Client: The target is a bacterial heavy metal transporter, possibly just one domain of it: MEKKTYSVPAISCGHCVRAIVNELEDLPGVGQITGDADGKTVTVSFEAPATPDLIQSKLAEIGYPAAALS

The starting nanobody, numbered sequentially like the target, is: QVQLQESGGGLVQAGGSLRLSCAAAGRTDGINNMGWFRQAPGKEREFVGTMRWSYGSTYYADSVKGRFIISRDNAKNTVYLQMNSLKPEDTAVYYCAATIFDYEKGRLDPYWGQGTQVTVSS

Structure prediction before any mutation:
Amino acid sequence: MEKKTYSVPAISCGHCVRAIVNELEDLPGVGQITGDADGKTVTVSFEAPATPDLIQSKLAEIGYPAAALS
Amino acid sequence: QVQLQESGGGLVQAGGSLRLSCAAAGRTDGINNMGWFRQAPGKEREFVGTMRWSYGSTYYADSVKGRFIISRDNAKNTVYLQMNSLKPEDTAVYYCAATIFDYEKGRLDPYWGQGTQVTVSS
């Protein structure tokens, strides 16, 4: 699996992190997700068919546009 | 604090079956995922499979699909790994892994068990 951390400036609290996790878990190929509301980051482990572009597109779609940090 | 305790590892012949258990104890009210990783000697730790705790849906690594089955007992905060059609390549230390949400801190953090040895002989 590949792992990437995303900066998500729109995160303001733990409810934001929970909402993001719930949406990303439904993408095929996504495994473990971790998150930090204070750091405004979400880290996603994934493999095909999930891709960094699909993850970023999903984050933008749900109102949490993100930039990959790693 | 959260503690993960694996059990059920051991020695089994190729083609055989083995069932691992992992019980979560302590502050478990935020469990998001529970699942399994493994590490063979001289290799990096690799993902095996996970269960999304809310819905019970499962996701598996390609190397174990169709052979390994993750199930759970919600009342005991316990996840199981049923390993069937075992191969010598499945020999590894198997780690329970969980992600647990801390609402007060706004963090979703990983937690790991101590590991249980599974050895598959030919």

Consultant: All structures and binding effects here are computed, not measured.

Client: Is it correct to say that the T99D variant outperforms the starting design?

Consultant: Incorrect; it is predicted to underperform badly. T99, in the binder's CDR3, rests against the target's Q32, and aspartate there leaves no reliable pose. The site may need threonine's compact, branched shape.

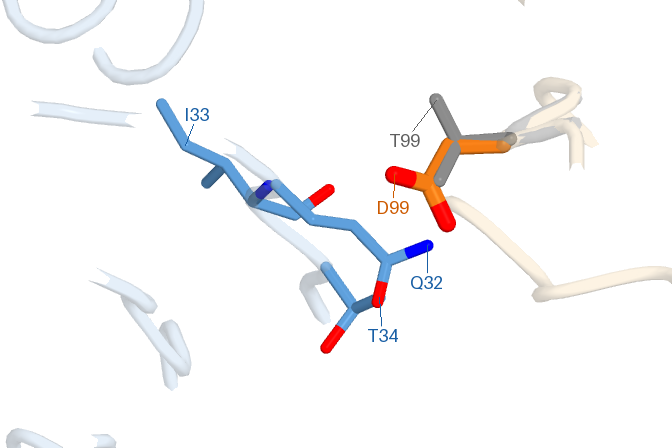
T99D overlaid on the earlier pose near target Q32, I33 and T34, with the old side chain gray, the new orange and target residues blue. Each close-up shows one of several predicted models, with close polar atoms joined by dashes; some don't hold up in repeat predictions, and the text doesn't count them.

Client: Is the effect of P110E on affinity positive, negative, or null?

Consultant: Positive, by prediction. Like proline, glutamate at this CDR3 position lies against the target's T34, but it adds a salt bridge to the target's K3, which probably explains the gain. This becomes the running best.

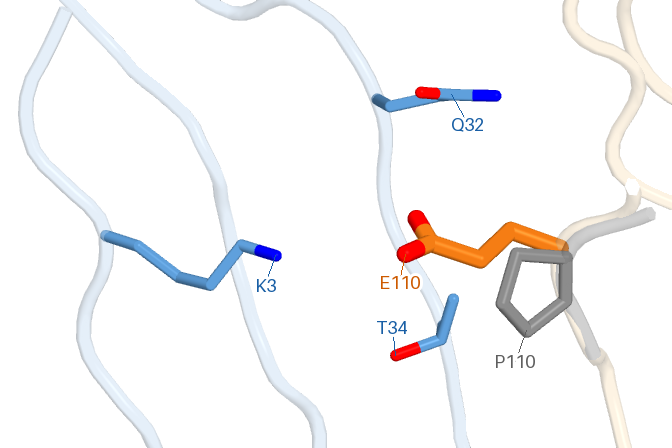
P110E beside target K3, Q32 and T34.

Client: Does R107N gain or lose affinity compared with the running best?

Consultant: Neither; predicted affinity is about the same. This CDR3 residue stays against the target's D36, trading their salt bridge for a hydrogen bond to the target's A37 backbone. The binder's E110 also loses its salt bridge, so the new bond may compensate. R107 stays.

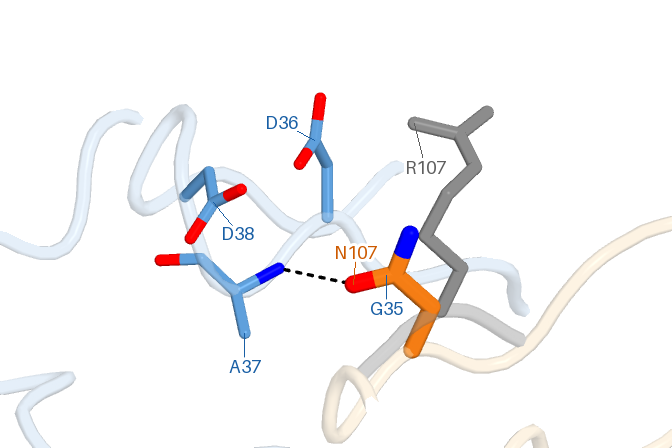
R107N beside target G35, D36, A37 and D38.

Client: Would T99N hurt how this binder sticks?

Consultant: Yes, it's predicted to hurt greatly. Threonine's contact with the target's Q32 gives way to an uncertain pose. Asparagine is neutral, so charge alone seems unlikely to explain the aspartate result.

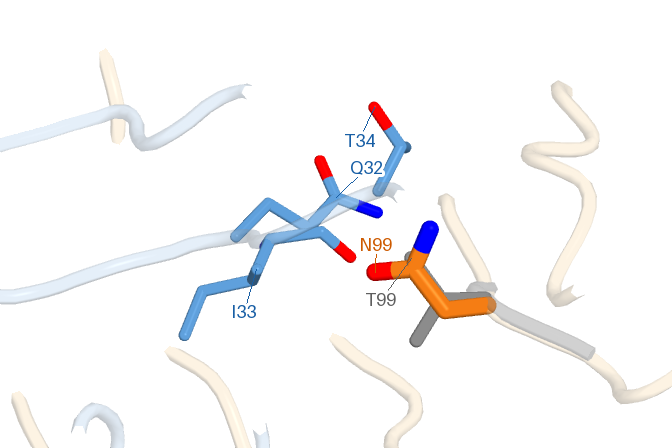
T99N overlaid on the earlier pose near target Q32, I33 and T34.

Client: Does N32L with Y59F impair binding?

Consultant: Yes, predicted binding is severely impaired. The binder's N32, in CDR1, hydrogen-bonds to the target's E25, and its Y59, in CDR2, to the target's G29 backbone. Neither new side chain can form such bonds, and no dependable pose emerges. The blame can't be divided between them.

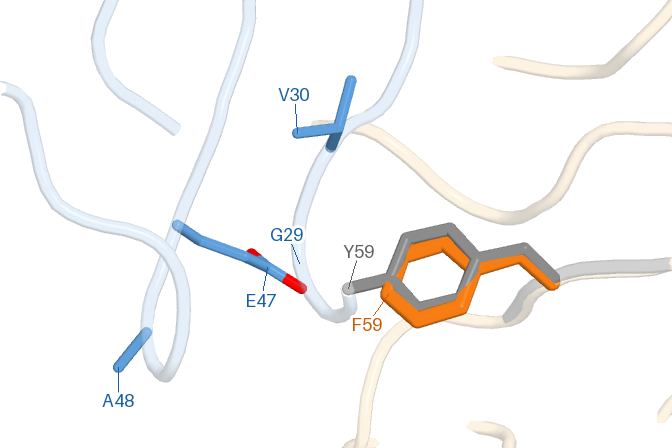
Y59F overlaid on the earlier pose near target G29, V30, E47 and A48.

Client: True or false: N32S would boost affinity.

Consultant: False; predicted affinity goes down, although serine keeps the hydrogen bond to the target's E25. The binder's Y59 loses its backbone bond, but that also happens harmlessly with R107N, so the contacts don't explain the drop.

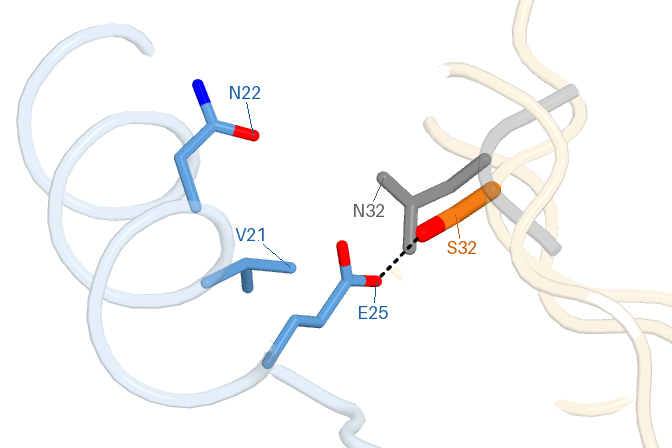
N32S beside target V21, N22 and E25.

Client: Is it correct that R52L outperforms the running best?

Consultant: Incorrect; it falls far behind in the predictions, with no settled pose. This CDR2 arginine forms a salt bridge with the target's E25 and hydrogen-bonds to the backbone at E25 and V30. Leucine's side chain can do neither, a likely cause.

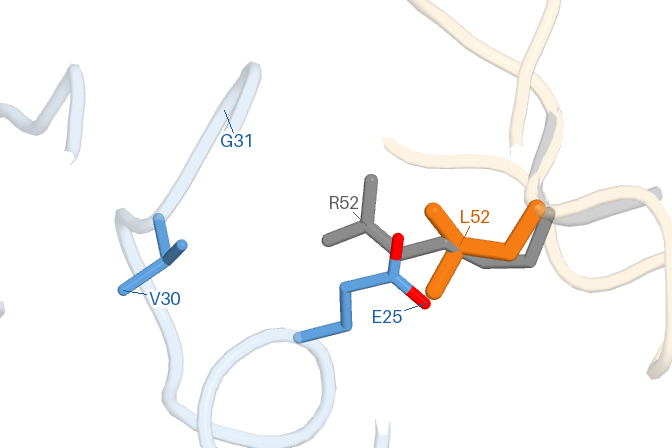
R52L overlaid on the earlier pose near target E25, V30 and G31.

Client: Is the effect of G106L positive, negative, or null?

Consultant: Negative, as modelled. The binder's G106, in CDR3, makes a backbone-to-backbone hydrogen bond with the target's A37. With leucine the pose is uncertain, perhaps because this close approach needs glycine's small size or flexibility.

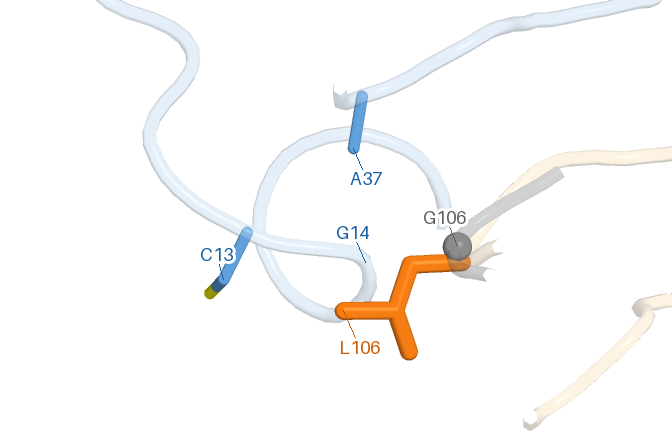
G106L overlaid on the earlier pose near target C13, G14 and A37.

Client: Does Y59K with Y103T gain or lose affinity?

Consultant: It gains predicted affinity and becomes the running best. Lysine gives up tyrosine's contact with the target's G29 and bonds to the backbone at E25 and V30, where carbonyl oxygens suit its positive tip. In CDR3, Y103 hydrogen-bonds to and lies against the target's R18, which threonine only grazes. The binder's N33 also gains a bond to the target's Q32, and framework residues F37 and E44 reach the target's M1. Neither substitution can take the credit from this variant alone.

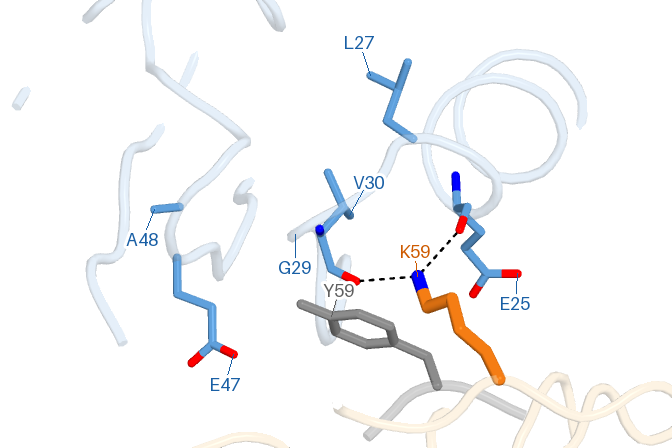
Y59K beside target E25, L27, G29, V30, E47 and A48.

Client: Would N33K with F101M hurt binding?

Consultant: Yes, it's predicted to hurt greatly. The binder's N33, in CDR1, hydrogen-bonds to the target's E25 and Q32, while its F101, in CDR3, covers the target's G14, V17 and R18. The variant has no trustworthy pose, and either substitution could be responsible.

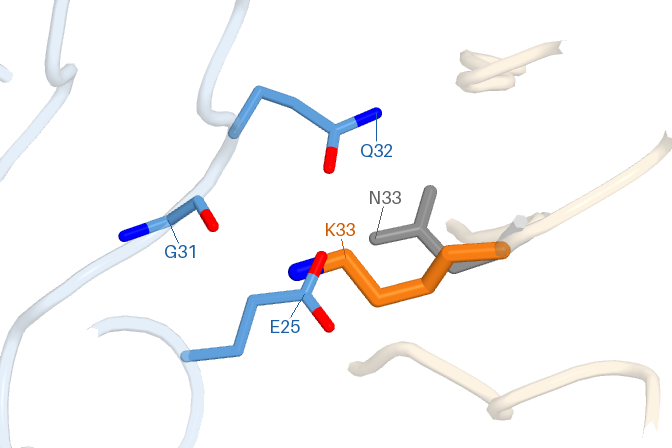
N33K overlaid on the earlier pose near target E25, G31 and Q32.

Client: Does N32D with T99S impair binding?

Consultant: Yes, severely, according to the prediction, and the pose is unresolved. Aspartate puts a negative charge where asparagine bonds to the target's acidic E25. Serine lacks threonine's methyl group beside the target's Q32. Either or both might matter.

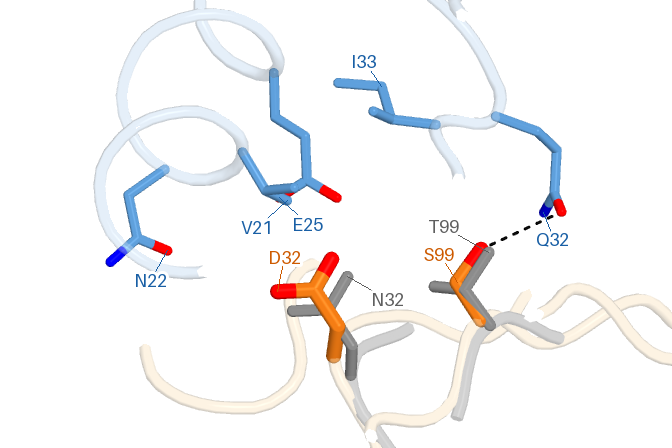
N32D and T99S with target V21, N22, E25, Q32 and I33.

Client: True or false: T103D would boost affinity.

Consultant: True, predicted affinity goes up. Threonine hardly reaches the target's R18, whereas aspartate forms a salt bridge with it. That apparently outweighs the binder's F101 losing touch with the target's G14. This is the new running best.

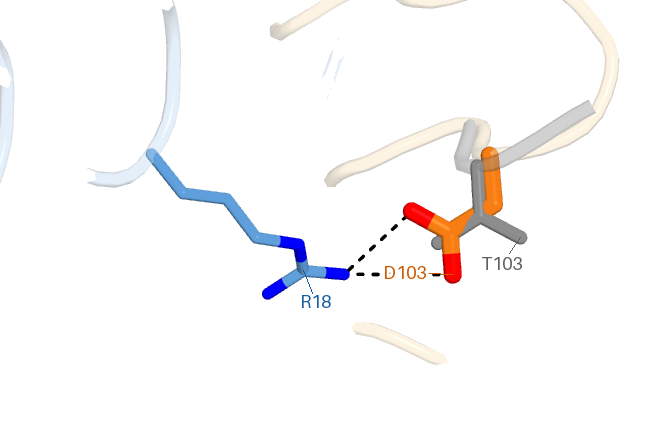
T103D beside target R18.

Client: Is it correct that S54R outperforms the running best?

Consultant: Incorrect; it is predicted to underperform. Neither serine nor arginine at this CDR2 position touches the target consistently, so the contacts offer no explanation.

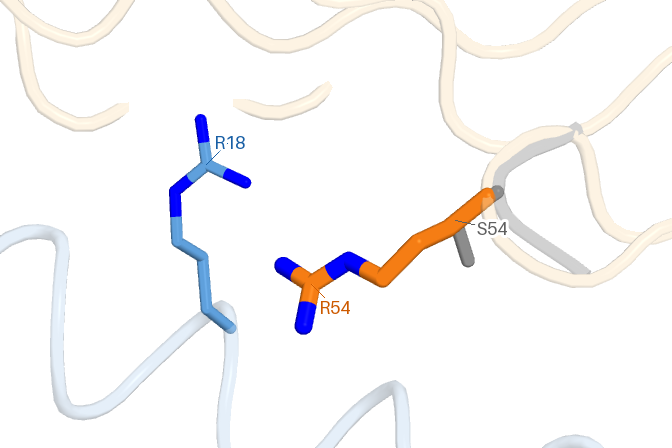
S54R with target R18.

Client: Is the effect of K59Y positive, negative, or null?

Consultant: Negative, by prediction. Lysine now bonds to the target's backbone at E25, L27 and V30, while tyrosine only brushes the target's G29 and E47. The binder's F37 and E44 also let go of the target's M1. This reversal suggests lysine contributed to the earlier paired gain.

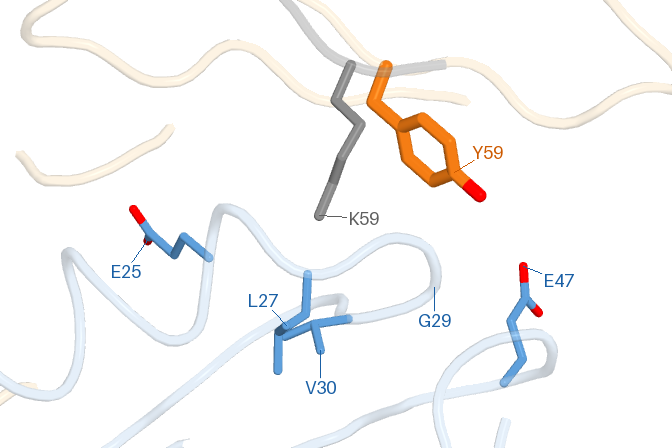
K59Y beside target E25, L27, G29, V30 and E47.

Client: Does S54R with T99N gain or lose affinity?

Consultant: It loses a great deal of predicted affinity. Position 54 still makes no lasting contact. T99 lightly touches the target's E25, Q32 and I33, and asparagine adds hydrogen bonds to Q32 and the I33 backbone. However, the binder's N33 loses its bond to the target's E25, and F37 and E44 lose the target's M1. New bonds may not repay disruption elsewhere.

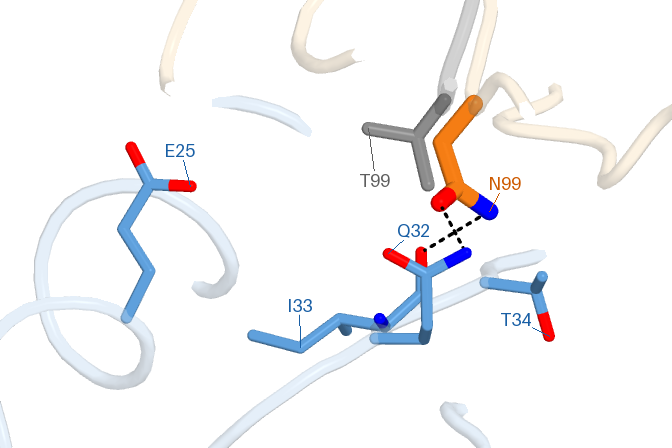
T99N, from the variant with S54R, beside target E25, Q32, I33 and T34.

Client: Would K59Y with T99N hurt binding?

Consultant: Yes, it's predicted to hurt greatly. Tyrosine swaps lysine's backbone bonds for one to the target's G29, and asparagine bonds to the target's I33 backbone. Again the binder's N33 parts from the target's E25. The loss exceeds that of K59Y alone, which points to T99N.

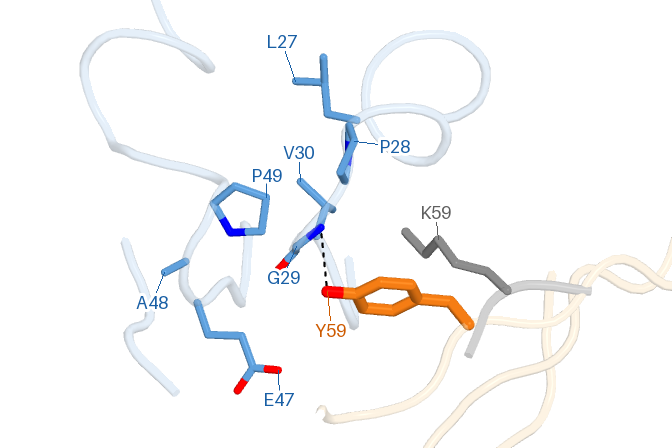
K59Y, from the variant with T99N, near target L27, G29, V30 and E47.

Client: Does T99N alone impair binding of the current running best?

Consultant: Yes, predicted binding is severely impaired. Asparagine just skims the target's Q32, I33 and T34, and the bond from the binder's N33 to the target's E25 disappears once more. Threonine may matter mainly by fitting without disturbing that bond.

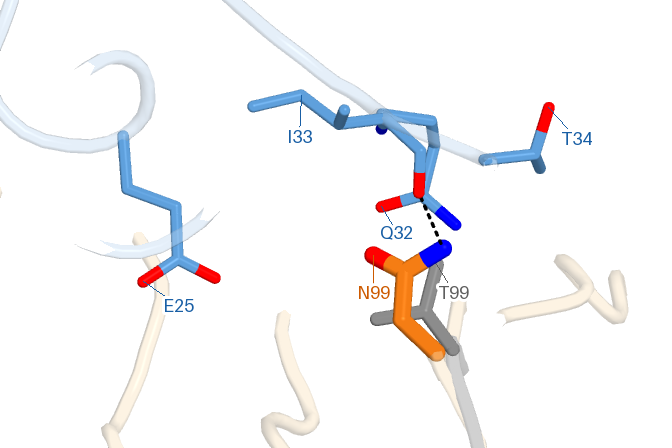
T99N beside target E25, Q32, I33 and T34.

Client: Which design is best overall?

Consultant: The one carrying Y59K, Y103D and P110E. It has a confidently modelled interface and is predicted to bind far better than the starting design: QVQLQESGGGLVQAGGSLRLSCAAAGRTDGINNMGWFRQAPGKEREFVGTMRWSYGSTKYADSVKGRFIISRDNAKNTVYLQMNSLKPEDTAVYYCAATIFDDEKGRLDEYWGQGTQVTVSS

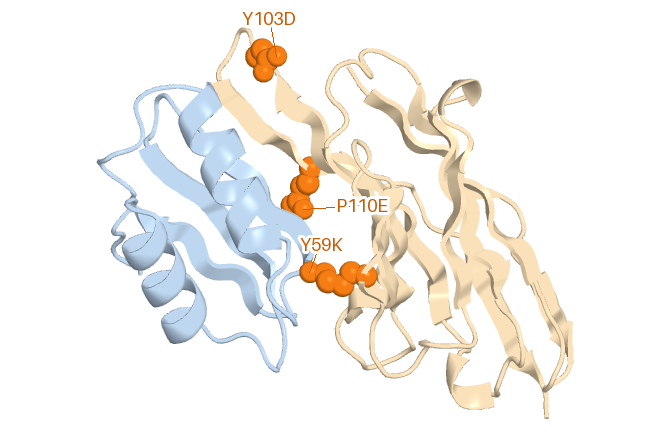
The final complex, with the target pale blue, the binder pale orange and side chains that differ from the start as orange spheres.

Client: What does this target want from a binder?

Consultant: The predictions favor hydrogen-bond donors and positive charge around the target's E25: asparagines at binder positions 32 and 33, arginine at 52 for the target's E25 and D26, and lysine at 59 for the nearby backbone. They favor acidic side chains at 103 and 110, facing the target's R18 and K3.

In CDR3, they favor threonine at 99 and glycine at 106, while 107 accepts arginine or asparagine. The binder's F101 rests on the target's R18, L108 on its V21 and T34, and framework F37 and F47 on its M1, though none of these is varied alone.

The predictions argue against aspartate or asparagine at 99, leucine at 52 or 106, serine at 32 and arginine at 54, and against adding hydrogen bonds at the expense of those around the target's E25.